The target is a bacterial SGNH hydrolase-type esterase domain-containing protein.

Target sequence: MLSLPGVLEREKPALLILCHGGNDLLRRLDRQQTANNIRAMIRIARERGIGVILIAVPSPGLALSPAPFYREIAAEMKIPLEEEALTGVLSDGSLRSDYIHPNAAGYRRLALSISALLKEKGAVE

Starting minibinder: MKEFSYAFAIDEPPEDELVLIVRVDEDGEVILKGMDENGEMTETPPFPPKASKKEIIEWLKEQLKKMGLEDLIPLVEILFKPLVGEDDEQ

Predicted starting complex, target first:
Amino acid sequence: MLSLPGVLEREKPALLILCHGGNDLLRRLDRQQTANNIRAMIRIARERGIGVILIAVPSPGLALSPAPFYREIAAEMKIPLEEEALTGVLSDGSLRSDYIHPNAAGYRRLALSISALLKEKGAVE
Amino acid sequence: MKEFSYAFAIDEPPEDELVLIVRVDEDGEVILKGMDENGEMTETPPFPPKASKKEIIEWLKEQLKKMGLEDLIPLVEILFKPLVGEDDEQ
Repeated sequence: MLSLPGVLEREKPALLILCHGGNDLLRRLDRQQTANNIRAMIRIARERGIGVILIAVPSPGLALSPAPFYREIAAEMKIPLEEEALTGVLSDGSLRSDYIHPNAAGYRRLALSISALLKEKGAVE
Repeated sequence: MKEFSYAFAIDEPPEDELVLIVRVDEDGEVILKGMDENGEMTETPPFPPKASKKEIIEWLKEQLKKMGLEDLIPLVEILFKPLVGEDDEQ
């Protein structure tokens, strides 16, 4: 998990698509620490010129909804956020293989949302 | 060919984070790297240079199948559309 900063440092990808925090939310870890870890990952990427897209992960609860700290992080750090797509996928039984994992159709839906977001922000042509 | 790479960092509860990296170097060699649930990096042998972008995508699909990651094929294919010569924007 925390090895992602080392991977970014070593591999220096042009774009990081970050879908992180689901394990932490399921394990009910401290949400502030989870958010700070995500901020640290984004900061490392930004310092290396790596573009970042953040994917909001739904938190457990009465109904699935994106954890609020994803919106806060995206606004503070001025990075693109796909806030709803994963929640929508995991709310639809035809798009997941179990309650926490998309199936191929679900990943297709997520990828289309990410692609549209990248075009909107001018990150791809 | 221009060098580029994408990194997909995806939580796979209850496992730790999956990190998938697709890299194409300046010589056109393609490498798929994955970090497994134990933090160990797996790297494919390089795909030969001068392959067409379509050949690269088909090869990536085959590697994902071998790694047991078939569900991720649409993600890789859609995000690599600009590389196959198929416009992801018309």

All structures and effects on binding described here come from computer prediction, not from laboratory measurement.

## Variant 1

What does Y6F+E15G do in the binder's first strand and the following loop? It is predicted to boost binding and becomes the incumbent, the design on which further mutations are made. Phe6 rests against target Leu15 as tyrosine did, while Gly15 gives up a backbone hydrogen bond to target Asn23. Binder Phe8 gains contact with target Tyr107, and binder Ser5 adds a hydrogen bond to target Ala14. A better-seated strand may explain the gain.

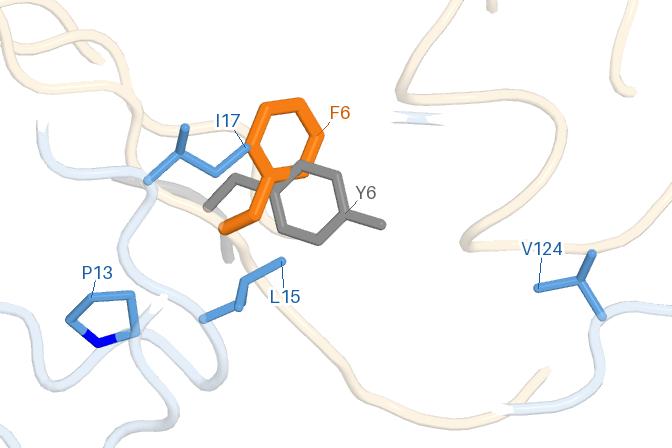
Y6F near target Pro13, Leu15, Ile17 and Val124, with the old side chain gray, the new one orange and target residues blue. Only one of the repeated predictions is pictured each time, with dashes for its possible hydrogen bonds; some don't hold up in repeat predictions, and the text doesn't count them.

## Variant 2

How does I10M+R23M+L83R compare with the incumbent? It is predicted to be neutral and is not kept. Met10 reaches target Tyr107 as well as Cys19, and binder Glu77 gains a salt bridge to target Arg108. However, Met23 cannot make arginine's salt bridge to target Glu11, and Arg83 loses leucine's contact with target Leu118. Gains and losses may cancel.

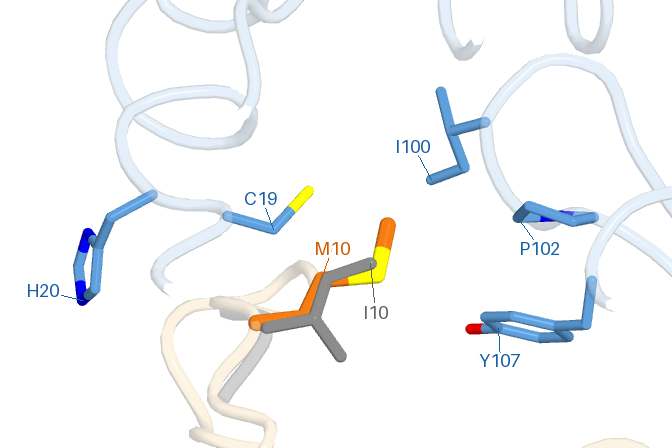
I10M with target Cys19, His20, Ile100, Pro102 and Tyr107.

## Variant 3

Does M41L+E89N make a difference? The pair is predicted to be harmless, but the incumbent stays. In strand 4, Leu41 keeps methionine's contact with target Leu2 and adds Glu11, a conservative exchange of hydrophobic side chains. Binder position 89 has no lasting contact in either form.

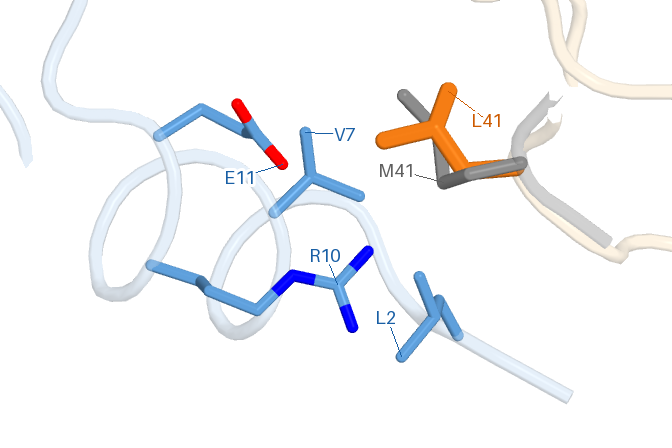
M41L with target Leu2, Val7, Arg10 and Glu11.

## Variant 4

What about E12L+P82V, in the loop after strand 1 and in helix 2? This variant is predicted to be beneficial and takes over as incumbent. Leu12 forfeits glutamate's hydrogen bonds to target Asn23 and His101 and only skims that region. Val82 meets target Ser115 and Leu118, whereas proline touched Val124, and binder Leu79 gains target Ile17. Removing a proline may let the helix sit better, although neither mutation is tested alone.

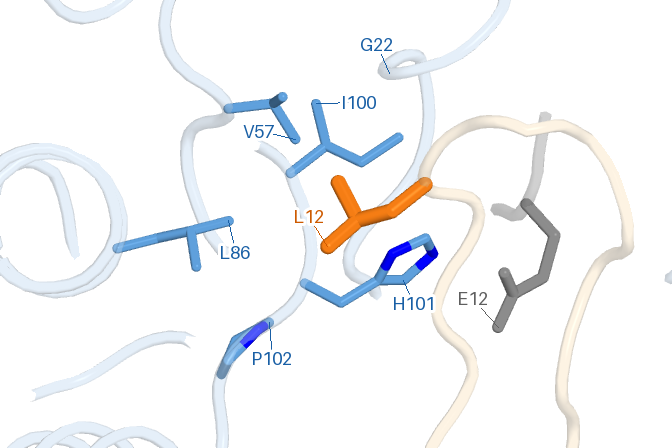
E12L near target Gly22, Ile100, His101 and Pro102, with the old binder overlaid on the new pose.

## Variant 5

Where does E26K+D27N+M41L lead? Predicted binding is essentially unchanged, so the incumbent remains. Binder loop positions 26 and 27 stay clear of the target, and Leu41 touches target Glu11 where methionine touched Val7. Binder Gly39 gains a backbone hydrogen bond to target Leu2, perhaps offsetting the helix contacts that binder Val82 loses.

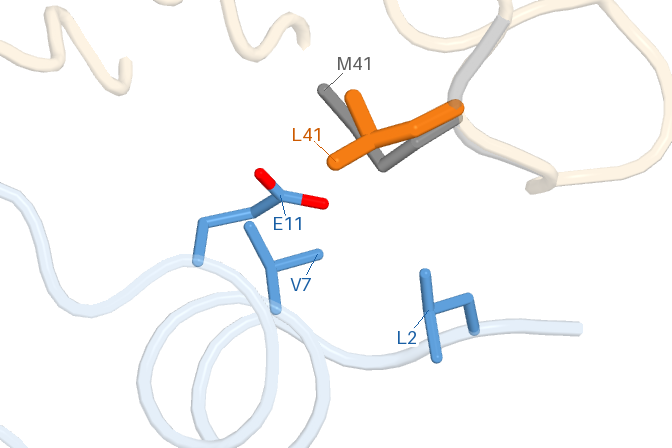
M41L with target Leu2, Val7 and Glu11.

## Variant 6

What happens with F4L+I10V, which shrinks two side chains in strand 1? The variant is predicted to be neutral and is set aside. Leu4 only grazes target Ala14, which phenylalanine lay against, and Val10 keeps target Cys19 but loses Tyr107. Binder Leu12 may compensate by settling against target Cys19, Val57 and Leu86.

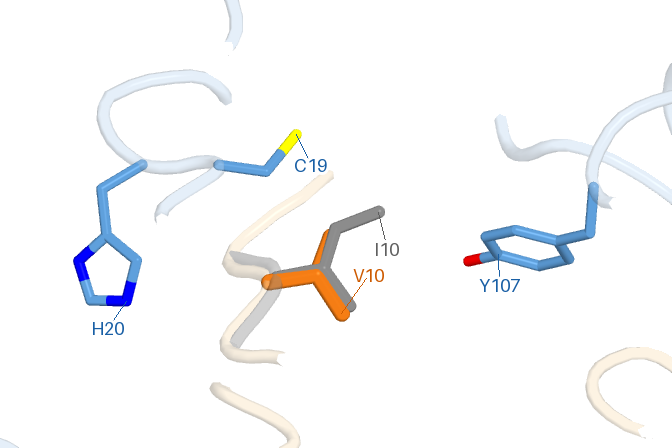
I10V with target Cys19, His20 and Tyr107.

## Variant 7

Do the loop mutations D27N+F47H matter? They are predicted to be harmless, leaving the incumbent in place. Neither binder position engages the target before or after. Binder Asp71 and Val82 shed some contacts with the target helix, evidently at little predicted cost.

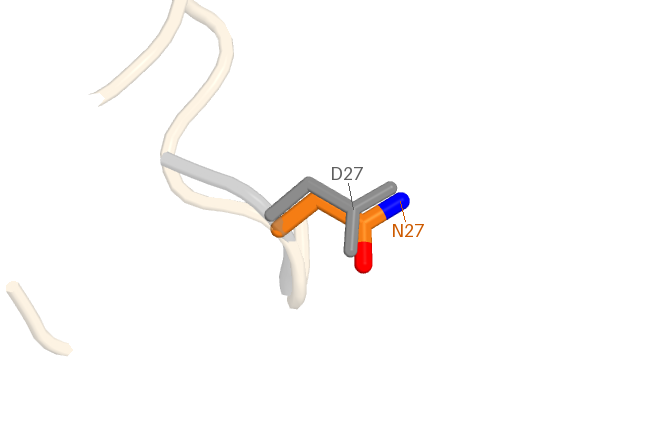
D27N, with no target residue close enough to draw.

## Variant 8

How does E17I+D25E+E89N fare? It is predicted to be helpful and becomes the incumbent. None of the new side chains holds a steady contact, and the old Glu17 only brushed the target, so any effect is probably indirect. Binder Asp11 trades its contacts with target Asn23 for hydrogen bonds to the backbone of Gly21 and Gly22, and binder Met35 gains target Ser3.

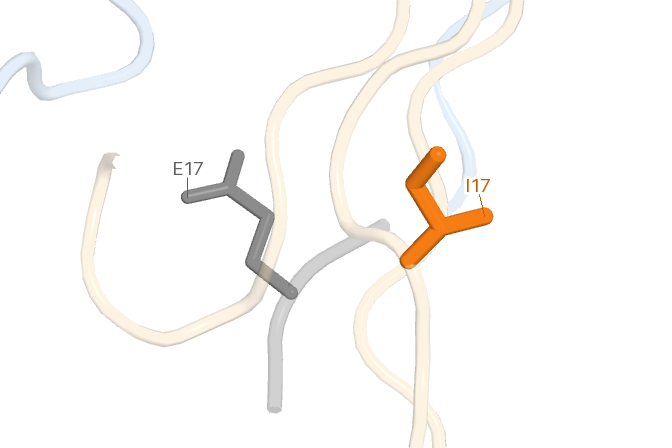
E17I, with the old binder overlaid on the new pose and no target residue close enough to draw.

## Variant 9

What follows from rewriting three consecutive strand 1 residues with S5Y+F6E+A7L? Binding is predicted to diminish sharply, and the variant is dropped. Ser5 and Ala7 made backbone hydrogen bonds to target Ala14, Leu15 and Ile17, pairing the two proteins as strands pair in a sheet. Tyr5 and Leu7 lose these bonds, and binder Ala9 loses its own to target Cys19. Glu6 also brings a negative charge near target Glu11. Bulk and repulsion together may pry the strands apart.

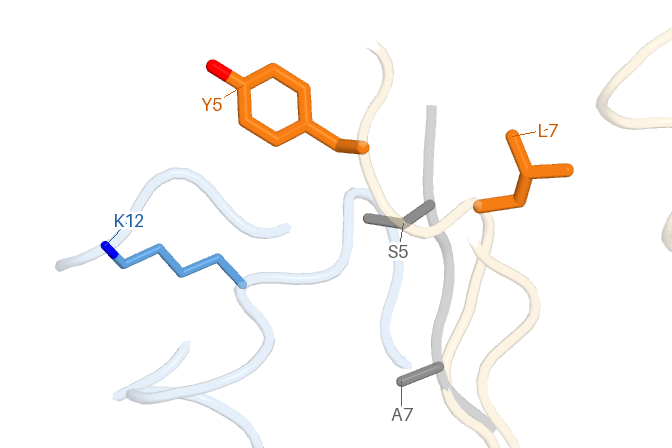
A7L and S5Y near target Lys12, with the old binder overlaid on the new pose.

## Variant 10

And F6V+A9L+P13L, along the same strand and its loop? This combination is predicted to be strongly deleterious and is discarded. Val6 contacts target Leu15 and Ile17, while Leu9 keeps its backbone bonds and adds target Leu18 and His20. But Leu13 loses proline's fit against target Asn23, Leu26 and Ile100, along with a backbone hydrogen bond to His101. A loosened loop and crowding at position 9 could both contribute.

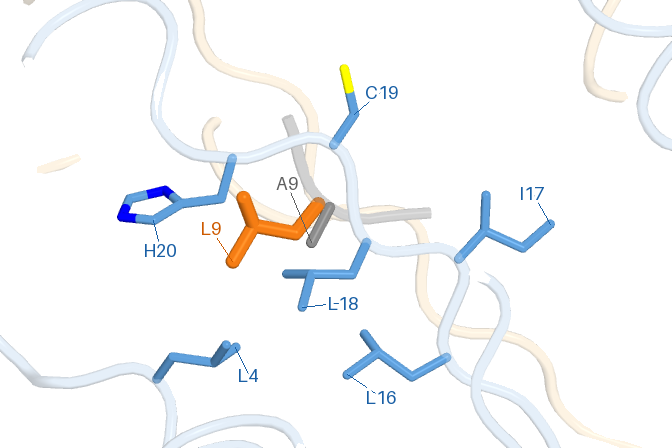
A9L with target Leu4 and Leu16 through His20.

## Variant 11

What is the effect of S5M+L12E, which restores the original glutamate? It is predicted to be harmful, so the incumbent stands. Met5 touches target Glu11 and Pro13 but keeps only the backbone bond to Ala14, losing serine's other hydrogen bonds. Glu12 contacts target His101 and hydrogen-bonds to Tyr107, while binder Phe8 loses Tyr107. Weaker strand pairing is a plausible cause.

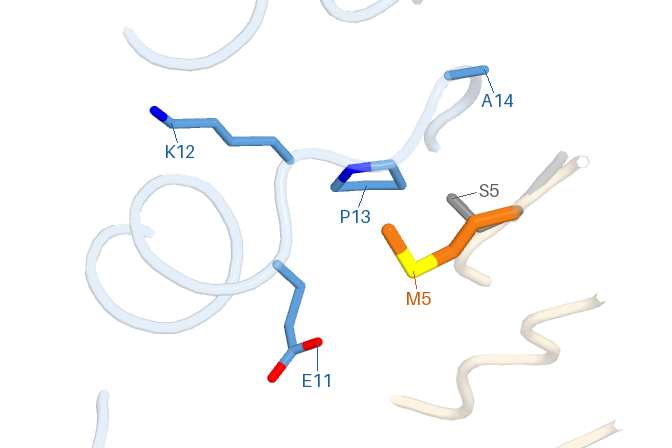
S5M with target Glu11 through Ala14.

## Variant 12

How does the design respond to F6M+D11E? The pair is predicted to diminish binding and is not kept. Met6, like phenylalanine, hardly meets the target. At the start of the binder loop, Glu11 hydrogen-bonds to the backbone of target Gly22 and Asn23, but lacks aspartate's bonds to Cys19 and Gly21. Binder Pro13 also loses its bond to target His101, suggesting that the longer side chain shifts the loop.

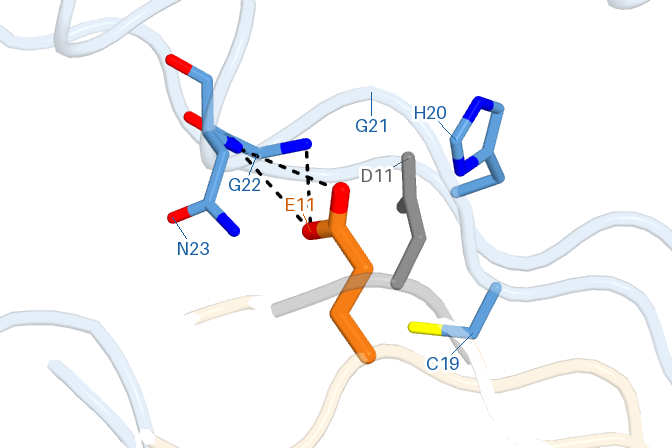
D11E with target Cys19 through Asn23.

## Variant 13

What comes of F6Y+V19I+M41Y, spread over three strands? The result is predicted to be deleterious, and the incumbent holds. Tyr6 makes little contact, and Ile19 fits more closely than valine against target Leu4 and Val7. Tyr41 touches target Arg10 instead of Leu2, while binder Met35 and Phe8 lose target Ser3 and Tyr107, respectively. These losses may outweigh the isoleucine's added packing.

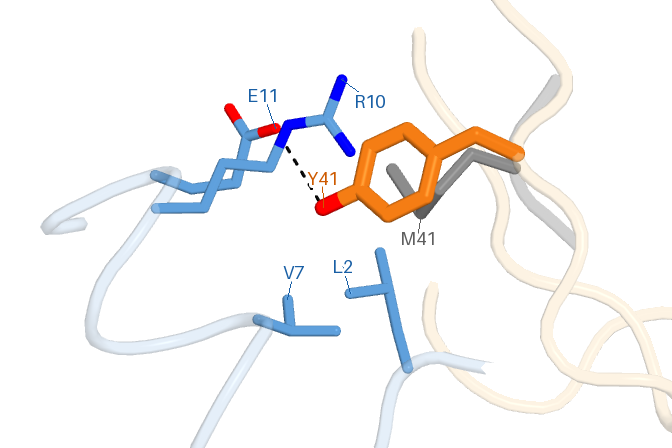
M41Y with target Leu2, Val7, Arg10 and Glu11.

## Variant 14

Does P13S+L79F shift the balance? It is predicted to be neutral and is not adopted. Ser13 gives up proline's packing in the loop but still hydrogen-bonds to target His101. In helix 2, Phe79 keeps target Ile17 and Ile114 and adds Ala111. The retained bond and the larger hydrophobic surface may cover the loss of proline.

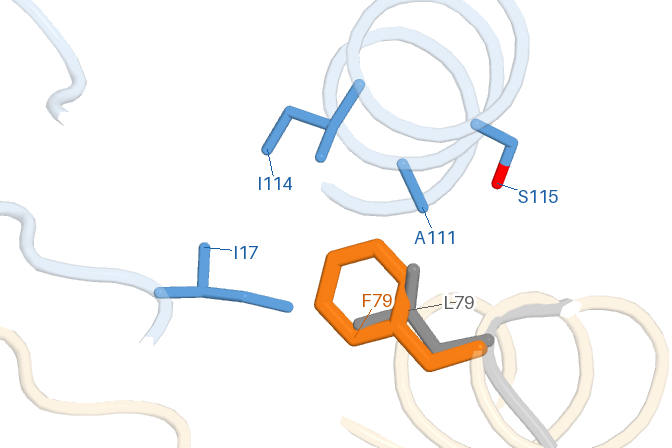
L79F with target Ile17, Ala111, Ile114 and Ser115.

## Variant 15

What does D16Q+I78F, in a loop and helix 2, bring? It is predicted to be harmful and is rejected. Binder position 16 stays off the target, and Phe78 touches the same target residues as isoleucine: Arg108, Ala111 and Leu112. Binder Pro13 loses its bond to target His101, and binder Met41 leaves target Leu2. The ring might nudge the binder out of place, but the local contacts do not explain the result.

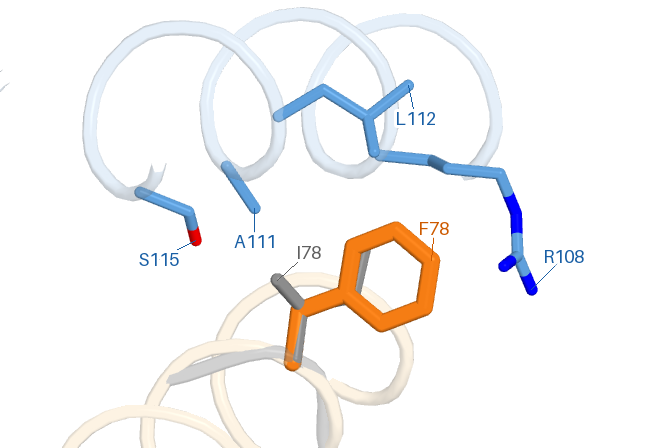
I78F with target Arg108, Ala111, Leu112 and Ser115.

## Variant 16

How does D11E+N38P+I78L turn out? Binding is predicted to diminish greatly, so the incumbent is retained. Binder Glu11 keeps aspartate's hydrogen bonds this time and adds one to target Asn23, still near the like-charged Asp24. Loop residue Pro38 meets target Met1, and Leu78 loses target Arg108. As with the earlier D11E, binder Pro13 loses its bond to target His101 and binder Phe8 leaves target Tyr107, so extra local bonds may come at the neighbors' expense.

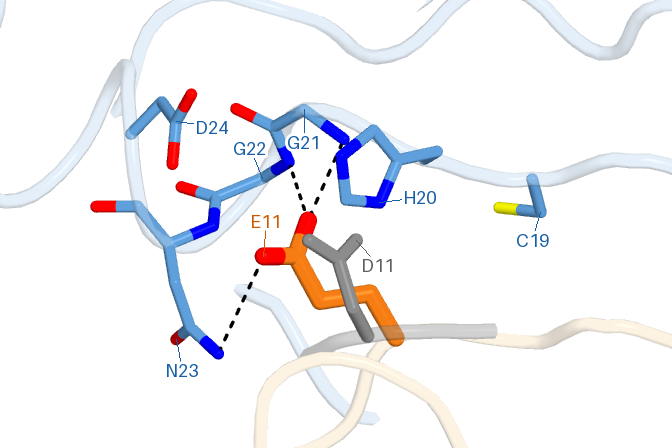
D11E with target Cys19 through Asp24.

## Variant 17

What if A9L is tried in a different pairing, A9L+N38D? The variant is predicted to be deleterious and is dropped. Binder position 38 only brushes target Met1 either way. Leu9 again adds target Leu18 and His20, but its neighbors Phe8 and Ile10 lose target Tyr107 and Cys19, respectively. With Pro13 intact here, the case grows that leucine is too bulky at position 9.

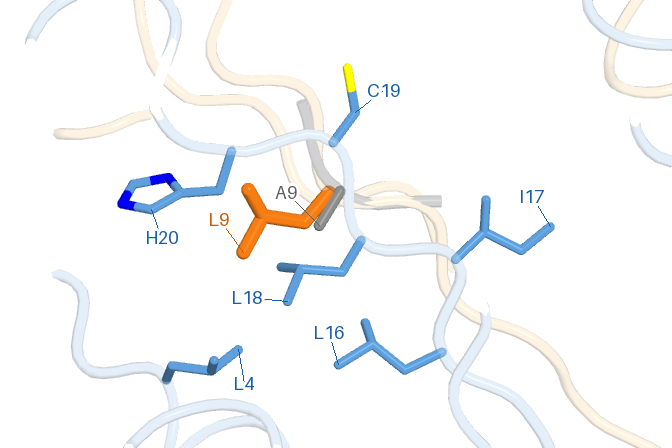
A9L with target Leu4 and Leu16 through His20.

## Variant 18

What about changing two loop residues with D11L+P13D? This is predicted to be harmful, and the incumbent stays. Leu11 keeps the backbone bond to target Cys19, but its nonpolar side chain cannot hydrogen-bond to Gly21 and Gly22. Asp13 touches target Ile100 and His101, yet loses Asn23, Leu26 and the bond to His101. The loop probably suffers from losing both anchors.

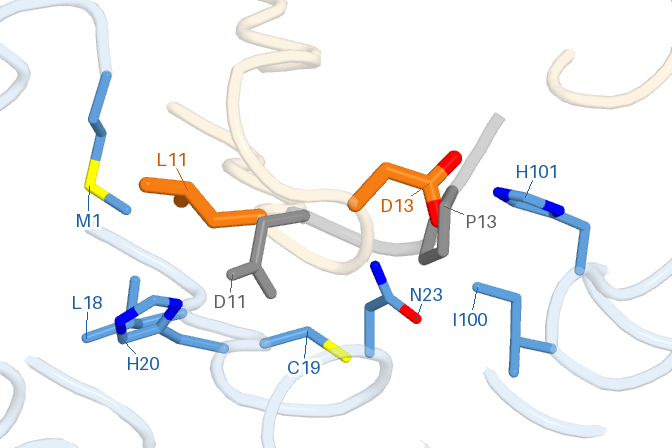
D11L and P13D near target Cys19, His20, Asn23, Ile100 and His101.

## Variant 19

What results from A9G+K33E, in strands 1 and 3? The pair is predicted to diminish binding and is not carried forward. Gly9 keeps its backbone bonds but has no methyl group to rest against target Leu4, and glycine tends to destabilize strands. Glu33 replaces lysine's salt bridge to target Glu11 with a like charge. Either mutation could be responsible.

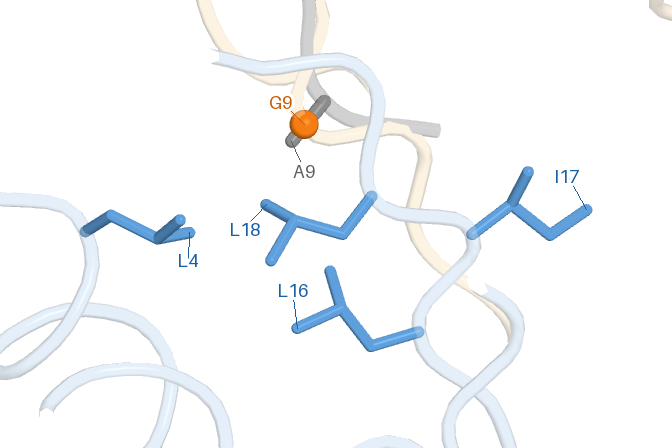
A9G with target Leu4, Leu16, Ile17 and Leu18.

## What the target asks of a binder

The best design is variant 8, which carries Y6F+E12L+E15G+E17I+D25E+P82V+E89N. It is predicted to bind far better than the starting design, with a confidently modelled interface.

Final sequence: MKEFSFAFAIDLPPGDILVLIVRVEEDGEVILKGMDENGEMTETPPFPPKASKKEIIEWLKEQLKKMGLEDLIPLVEILFKVLVGEDDNQ

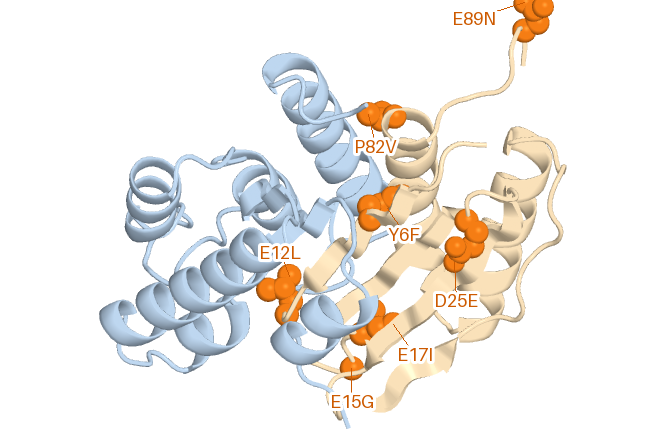
The final complex, with the target pale blue, the binder pale orange and side chains that differ from the start as orange spheres.

The predictions favor a binder strand that pairs backbone to backbone with the target from Ala14 to Cys19. Small residues suit binder positions 5, 7 and 9, with Phe8 lying against target Ile17 and Tyr107. In the following loop, they favor a short Asp11 bonding to the backbone of target Gly21 and Gly22, leucine at 12, and a residue at 13 that bonds to target His101, as proline and serine do.

On one flank, hydrophobic binder residues 72, 75, 78, 79, 82 and 83 cover the target helix from Tyr107 to Leu118. On the other, Arg23 and Lys33 meet the charge of target Glu11, although losing Arg23 is tolerated in one combination, and Met35 and Met41 lie against the target's N-terminal end.

Since mutations always come in groups, individual blame is uncertain. Still, the predictions argue against bulk at binder positions 5, 7 and 9, glycine at 9, replacing Asp11 or Ile78, and placing acidic side chains near target Glu11.